# Mutants of a minibinder against ribosomal protein bS6

The target was small ribosomal subunit protein bS6 from Candidatus Saccharibacteria.

Target sequence: MEYELTVLIHPDLESDLEKPLTKVRELIKSTGGTIKNEDVWGKKKLAYRIKKEDFAVYVCFEVELPADAPLKISNTLNITDEVLRYLLVKVDEKERKALAAAKKNAGEDSEEE

Starting binder sequence: NIIELAIELWRIAKEIFKEAQKEANKGEDEKAKDLAELALDILVAIINLLILLTDIQEELRKKEQQ

This is the structural model for those sequences.
């Protein structure tokens, strides 16, 4: 299953990103996942203060995960101090839902709901 | 439904970013830069929105557990 994992890394680590990124890479691999892409977007402003920080380093991973990996990744990231927040989003299910919604809005004039 | 809307916007922003990368590969730097900047701004805004929404959901769940 394809996922997108976005991690918001503590801004003080901008000069030493290899440490937290190695932790995330090893976590993904240890759960049986495969990293398809890793993209560092850099330091960006948060919508509101998180753990007393106004900024974070945003890093986006595109990954393929076995069924039990998402929970294991979430549990470990929840206790990883270098990571302010993370988002783990399933790609395939979102694309299917968006396609189904677009089809409903465009093609049908029924009141099934 | 706000979370479902945010996910839909995320899909659109990814398509814009993919288009910007395709244009950059063709060497059209000005258009590719504009699309890539827009896509990145949208992606960051959507991520920030999702984080805010999930934080709000967590606070609401904590109140119900009391």
């Amino acid at each position: 299953m394809e996922y997108e994992l976005t991690v918001l890394i503590h801004p003080d680590l901008e000069s030493d990103l290899e440490k937290p990124l190695t932790k995330v890479r090893e976590l993904i691999k240890s759960t049986g996942g495969t990293i398809k892409n890793e993209d560092v977007w850099g330091k960006k402003k948060l919508a509101y203060r998180i753990k007393k920080e106004d900024f974070a380093v945003y890093v986006c991973f595109e990954v393929e995960l076995p069924a039990d990996a998402p929970l294991k990744i979430s549990n470990t990231l929840n206790i990883t101090d270098e990571v302010l927040r993370y988002l783990l989003v399933k790609v395939d299910e979102k694309e299917r839902k968006a396609l189904a919604a677009a089809k409903k809005n465009a093609g049908e004039d029924s009141e099934e709901e | 439904n706000i979370i479902e809307l945010a996910i839909e916007l995320w899909r659109i922003a990814k398509e814009i970013f993919k288009e910007a990368q395709k244009e950059a590969n063709k060497g059209e730097d000005e258009k590719a830069k504009d699309l890539a900047e827009l896509a990145l701004d949208i992606l960051v805004a959507i991520i920030n929105l999702l984080i805010l929404l999930t934080d709000i959901q967590e606070e609401l769940r904590k109140k119900e557990q009391q």

All structures and binding changes described here were computed, not measured.

## R11→K/L52→F

The R11→K/L52→F mutant showed essentially unchanged predicted binding, so the starting design remained the current lead. In the binder's first helix, R11 had no steady partner, and lysine only grazed target K90 and D92. In its second helix, F52 lay against target Y48 as leucine had, so the aromatic ring found no new partner.

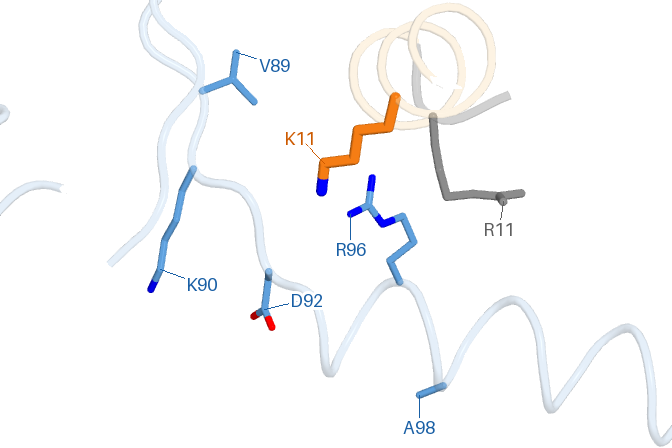
R11→K near target K90 and D92, with the old side chain gray, the new one orange and target residues blue. In every panel, a dashed line is a polar contact in that particular model; a bond that most other predictions lack is treated as absent in the text.

## V44→I/N48→D/L50→M

Engineered into the current lead, V44→I/N48→D/L50→M preserved predicted binding and was not kept. On the second helix, the larger I44 added target W41 to valine's partners, K44 and Y58. Binder D48 kept the hydrogen bond to target Y58, while its backbone partner changed from target K45 to A47. Binder M50 still rested on target L87. These similarly shaped side chains apparently did much the same jobs.

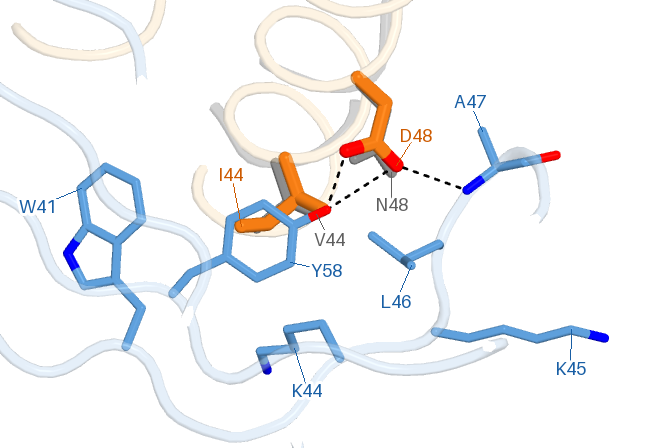
N48→D and V44→I among target W41, K44, K45, A47 and Y58.

## R11→Y/D55→F

With R11→Y/D55→F, predicted affinity fell far below that of the current lead, and the mutant was dropped. The binder could not be placed reliably, leaving its new contacts unknown. Binder D55 had hydrogen-bonded to target Y48 and formed a salt bridge with target R85. Phenylalanine can do neither, a plausible cost, although Y11 may also have contributed.

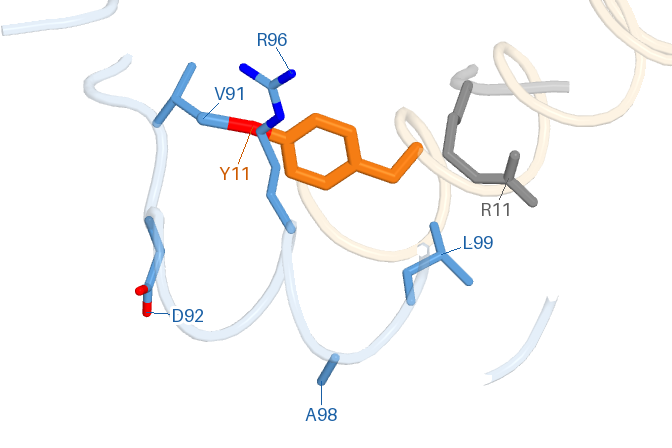
R11→Y near target D92, R96 and L99.

## R11→Y/L50→M/D55→E

R11→Y/L50→M/D55→E was predicted to be detrimental relative to the current lead and was set aside. Again, no dependable bound structure emerged. Binder E55 retained the negative charge that suited target R85, and M50 had been tolerated earlier. That cast suspicion on the binder's Y11, shared with the previous mutant, without isolating it.

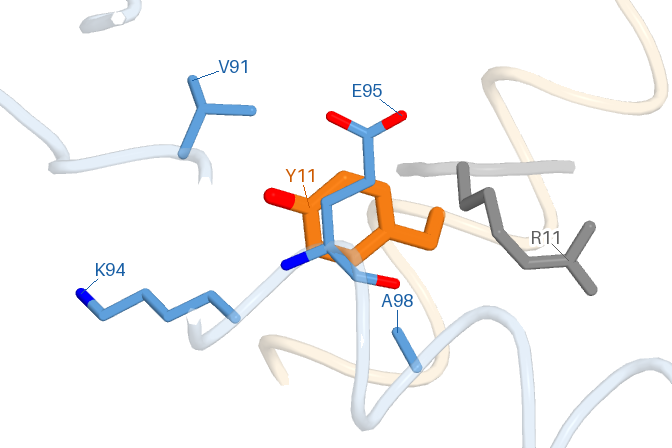
R11→Y near target V91, K94 and E95.

## W10→Q/K14→R/N48→Y

The W10→Q/K14→R/N48→Y mutant probably bound much worse, by prediction, and was discarded. Its position on the target was uncertain. Binder W10 had lain against target E4, which also paired with binder K14. Arginine conserved the charge, but glutamine removed the ring. Binder N48 had hydrogen-bonded to target Y58 and the K45 backbone, a fit that a bulky tyrosine might not reproduce.

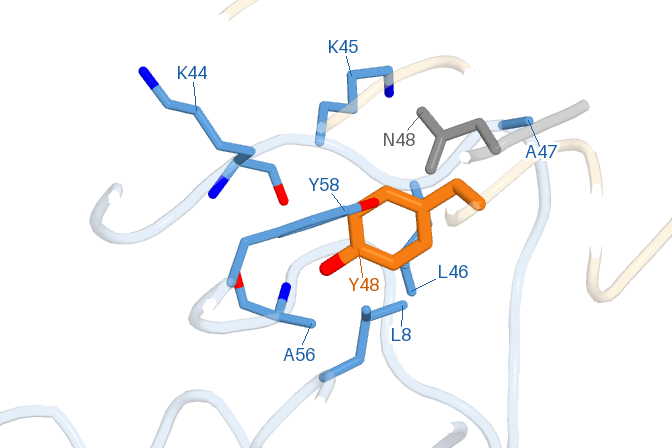
N48→Y near target K45, A47 and Y58, with the mutant laid onto the earlier design's pose.

## L40→I/I51→Y

Computationally, the binder carrying L40→I/I51→Y compared very unfavorably with the current lead, which stood. No trustworthy complex was obtained. Binder L40 had touched target W41, and binder I51 had nestled among target L8, R85 and L87. Tyrosine may have been too large for that site, though the altered branching at binder position 40 could also have mattered.

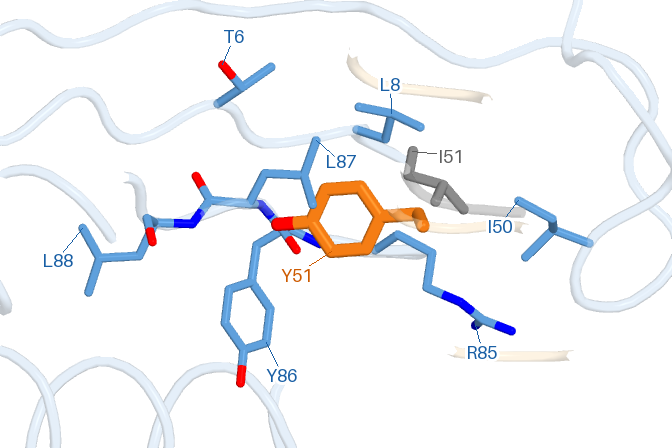
I51→Y near target L8, R85 and L87, with the mutant superposed on the earlier design's pose.

## L40→W/I51→V/L52→W/D55→L

The L40→W/I51→V/L52→W/D55→L mutant showed greatly reduced predicted binding and was not pursued. Its bound arrangement was unresolved. Tryptophans replaced the leucines facing target W41 and Y48, valine offered less surface to target L8, and binder L55 had no charge for target R85. Any of these could have hurt, but greater overall hydrophobicity evidently did not suffice.

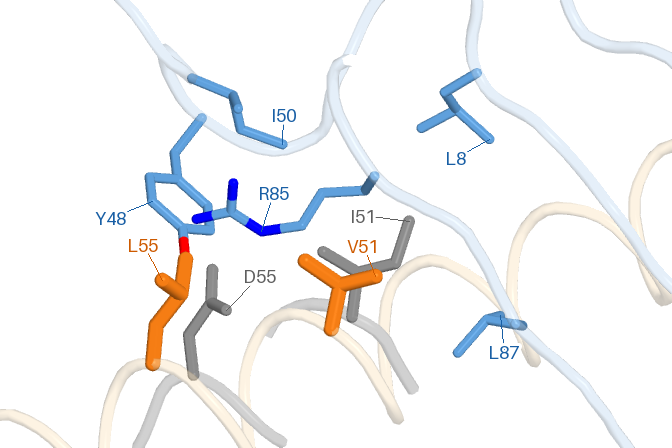
I51→V and D55→L near target L8, Y48, R85 and L87, with the mutant placed on the earlier design's pose.

## K14→R/I47→V/T54→K

Introduced together, K14→R/I47→V/T54→K tightened predicted binding, and this mutant became the current lead. Binder R14 kept lysine's salt bridge to target E4 and added one to E62, consistent with a broad guanidinium group spanning neighboring acids. The smaller V47 lost target T6 but retained W41, Y58 and L87. Where binder T54 had lacked a steady partner, lysine hydrogen-bonded to the target Y86 backbone. The individual contributions could not be separated.

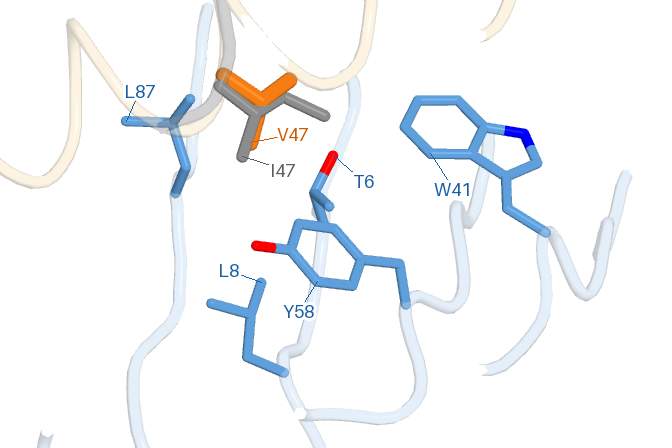
I47→V among target T6, W41, Y58 and L87.

## W10→Y/R11→K

With W10→Y/R11→K, predicted affinity improved greatly over the current lead, and both mutations were carried forward. Binder W10 had rested against target E4 and V89. Tyrosine kept the V89 contact and hydrogen-bonded to E4, a natural role for its hydroxyl. Binder position 11 exchanged a contact with target D92 for a salt bridge to E95. R11→K had brought no gain alongside L52→F, so any benefit from it probably depended on its neighbors.

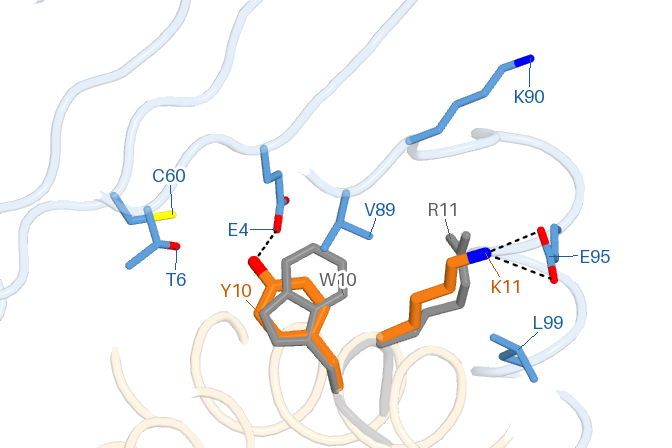
W10→Y and R11→K near target E4, V89 and E95, with the old binder laid onto the new pose.

## K11→H/K18→R/V44→I

K11→H/K18→R/V44→I was predicted to be neutral relative to the current lead and was not adopted. Binder H11 gave up the salt bridge to target E95. Binder R18 still paired with target E4, but lost E62 and approached the like-charged R96. New contacts may have compensated: binder I44 and R14 reached target W41, binder I12 met target L99, and binder Q21 hydrogen-bonded to target D39.

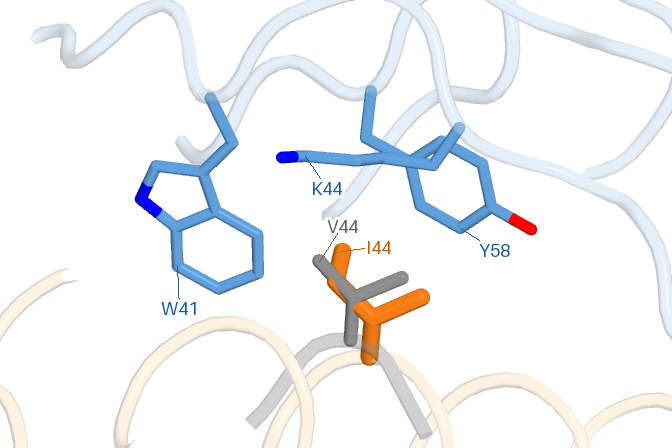
V44→I beside target W41, K44 and Y58.

## E28→G/I46→A/N48→L

The E28→G/I46→A/N48→L mutant probably bound worse, as modelled, and was dropped. Binder positions 28, in a loop, and 46, in the second helix, had no steady target contact before or after. Binder L48 lay along the target's L46–Y48 loop but could not make asparagine's hydrogen bonds to target K45 and Y58. Binder D55 also lost its bond to target Y48. These polar losses were the likeliest cause.

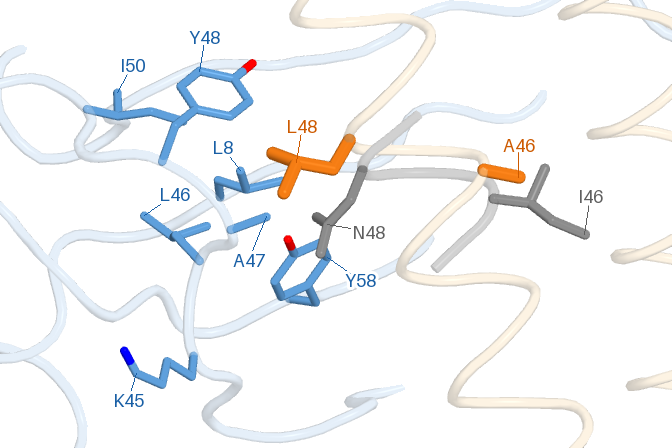
N48→L and I46→A, shown with target K45, L46, A47, Y48 and Y58.

## E15→L/I16→N/L50→V/D55→E

Computationally, the binder carrying E15→L/I16→N/L50→V/D55→E bound comparably to the current lead, which was retained. Binder position 15 traded target R96 for A100, and binder N16 gained a hydrogen bond to target K103. Binder V50 stayed on target L87, while binder V47 lost target W41 and Y58. Binder E55 kept aspartate's bonds to target Y48 and R85, suggesting that either acid could serve, and that Y11 had been the likelier liability in R11→Y/L50→M/D55→E.

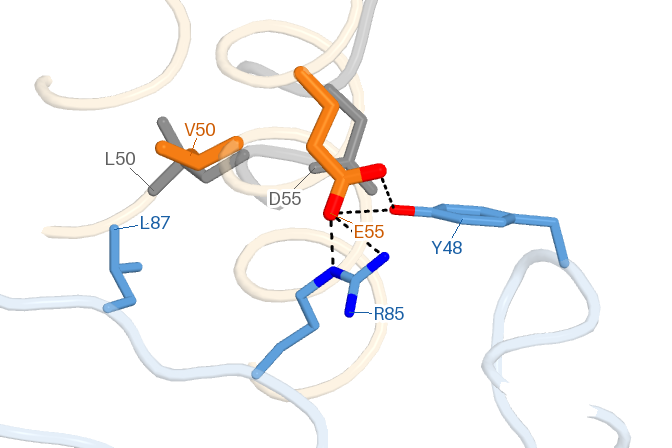
D55→E and L50→V beside target Y48, R85 and L87.

## R14→I/E15→M/D41→E/L43→Q

The R14→I/E15→M/D41→E/L43→Q mutant showed sharply reduced predicted binding and was discarded. Binder I14 still touched target E4 but forfeited the salt bridges to E4 and E62. Binder Q43 set a polar amide against target W41, where leucine had offered a nonpolar surface. These changes plausibly outweighed a new salt bridge from binder E41 to target K44. Binder position 15 moved from target R96 to L99.

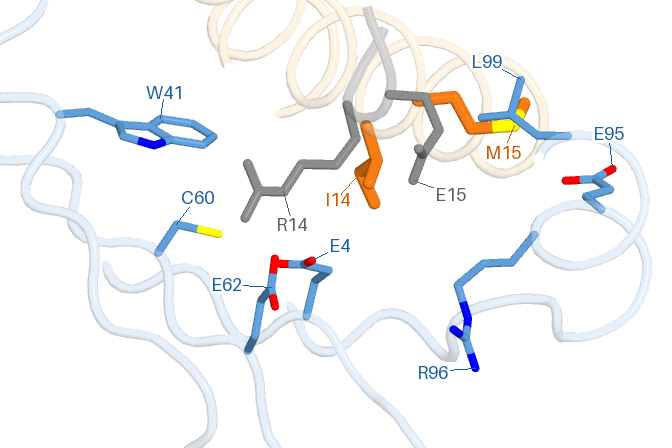
R14→I and E15→M near target E4, E62, R96 and L99.

## F17→N/V47→W/L52→Y

Built into the current lead, F17→N/V47→W/L52→Y greatly loosened predicted binding and was not kept. Binder W47 retained valine's partners, added target L8 and Y86, and hydrogen-bonded to target T6. Binder Y52 remained on target Y48, and N17 lost phenylalanine's glancing contacts with target D39 and W41. The contacts alone did not explain the drop. Tryptophan may have crowded the interface, or losing F17 may have weakened the binder's own packing.

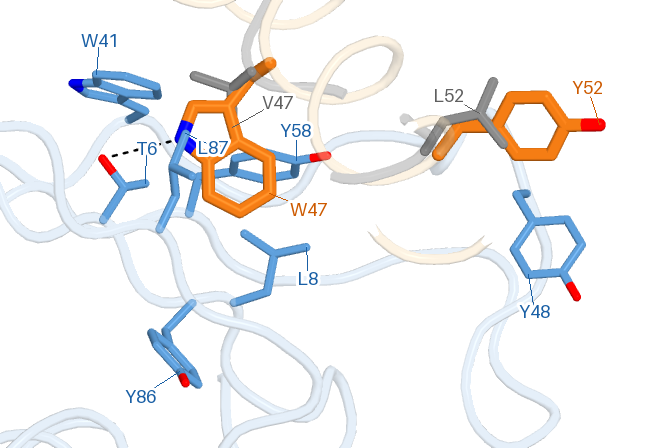
V47→W and L52→Y among target T6, L8, W41, Y48, Y58, Y86 and L87.

## N1→S/N48→L

With N1→S/N48→L, predicted affinity diminished versus the current lead, which stayed in place. The binder's first residue had no steady target contact in either form. Binder L48 again traded the hydrogen bonds to target K45 and Y58 for packing on the loop, and binder D55 again lost its bond to target Y48. The repeat strengthened the inference that this site favored a small polar side chain.

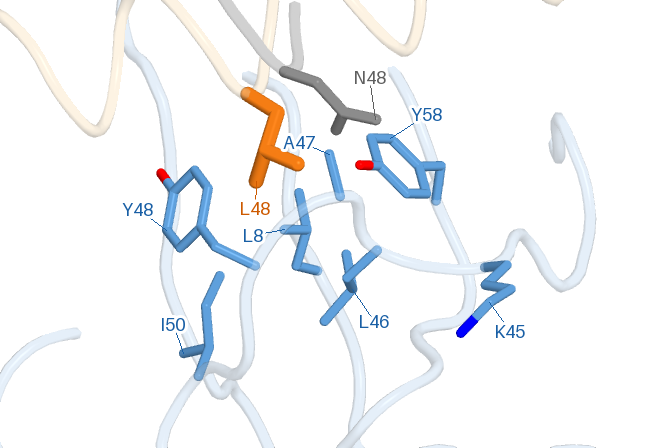
N48→L near target K45, L46, A47, Y48 and Y58.

## K11→R/R14→L/E19→D/Q21→L

K11→R/R14→L/E19→D/Q21→L was predicted to be strongly detrimental relative to the current lead and was set aside. The binder could not be positioned with confidence. On its first helix, K11 had paired with target E95, E19 had paired with target K103, and Q21 had brushed target D39. The first two mutations named here differed in kind: R11 kept its charge, whereas L14 left none for target E4 and E62. That loss echoed R14→I and was the main suspect.

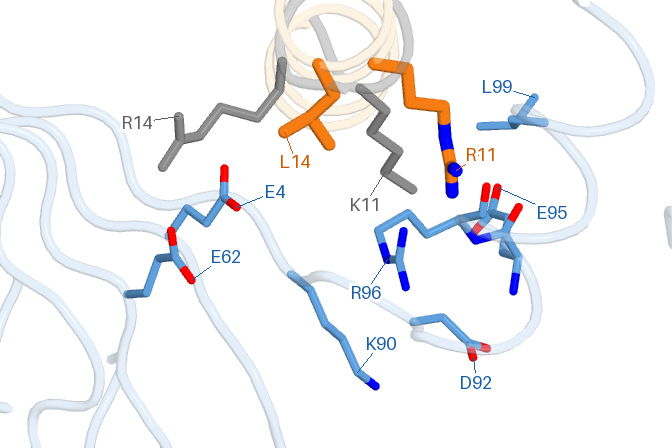
R14→L and K11→R near target E4, E62 and E95, with the mutant overlaid on the earlier design's pose.

## N1→S/L35→T/I46→A/L50→V

The N1→S/L35→T/I46→A/L50→V mutant probably bound better, by prediction, and became the current lead. Only binder position 50 steadily touched the target, with valine resting on L87 as leucine had. Binder E19 lost its salt bridge to target K103, and binder K18 approached the like-charged target R96, so the contacts did not account for the gain. The presence of S1 and A46 here further implicated N48→L in the earlier declines.

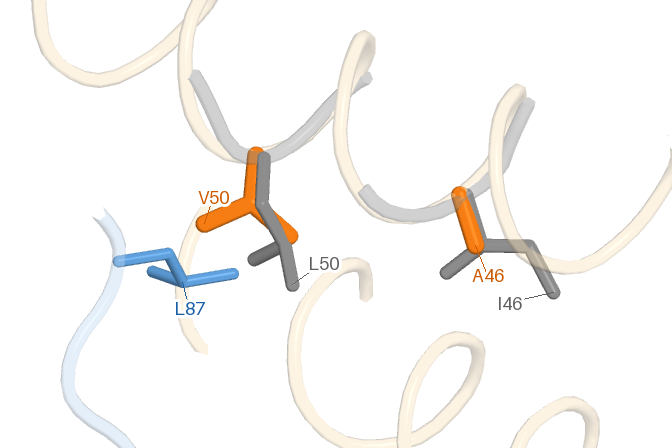
L50→V and I46→A, shown with target L87.

## The final design and the target's preferences

The best design carried N1→S/W10→Y/R11→K/K14→R/L35→T/I46→A/I47→V/L50→V/T54→K. It was predicted to bind far better than the starting design, with a confidently modelled interface.

Final binder sequence: SIIELAIELYKIAREIFKEAQKEANKGEDEKAKDTAELALDILVAAVNLVILLKDIQEELRKKEQQ

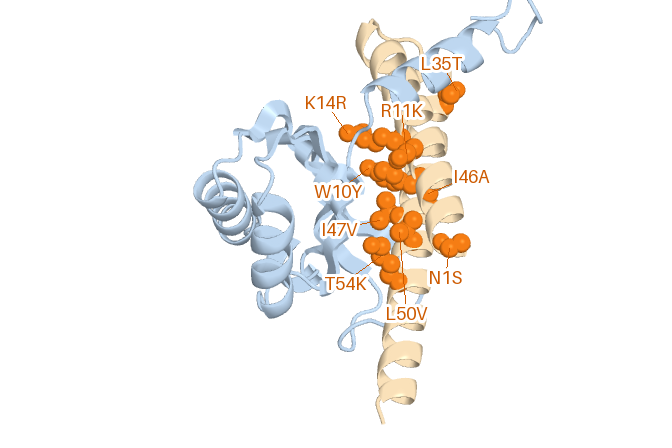
The final complex, with the target pale blue, the binder pale orange and side chains that differ from the start as orange spheres.

On the binder's first helix, the predictions favored positive charge facing the target's acidic strand residues, with R14 and K18 pairing with target E4 and E62. The largest gain came with binder Y10, hydrogen-bonded to target E4, together with K11, paired with target E95.

On the second helix, they favored modest aliphatic side chains at binder positions 40, 43, 44, 47, 50 and 51, covering target W41, Y58, L87 and L8, with L52 against target Y48. Beside this patch, they favored a small hydrogen-bonding residue at binder position 48, asparagine or aspartate, for target Y58 and the nearby backbone. They also favored an acid at binder position 55 for target Y48 and R85.

The predictions disfavored mutants with nonpolar residues at binder positions 14, 48 or 55, or large aromatics at 11, 47 or 51, although each of these came with other mutations. Overall, they favored matched charges and hydrogen bonds around a compact hydrophobic patch over added bulk.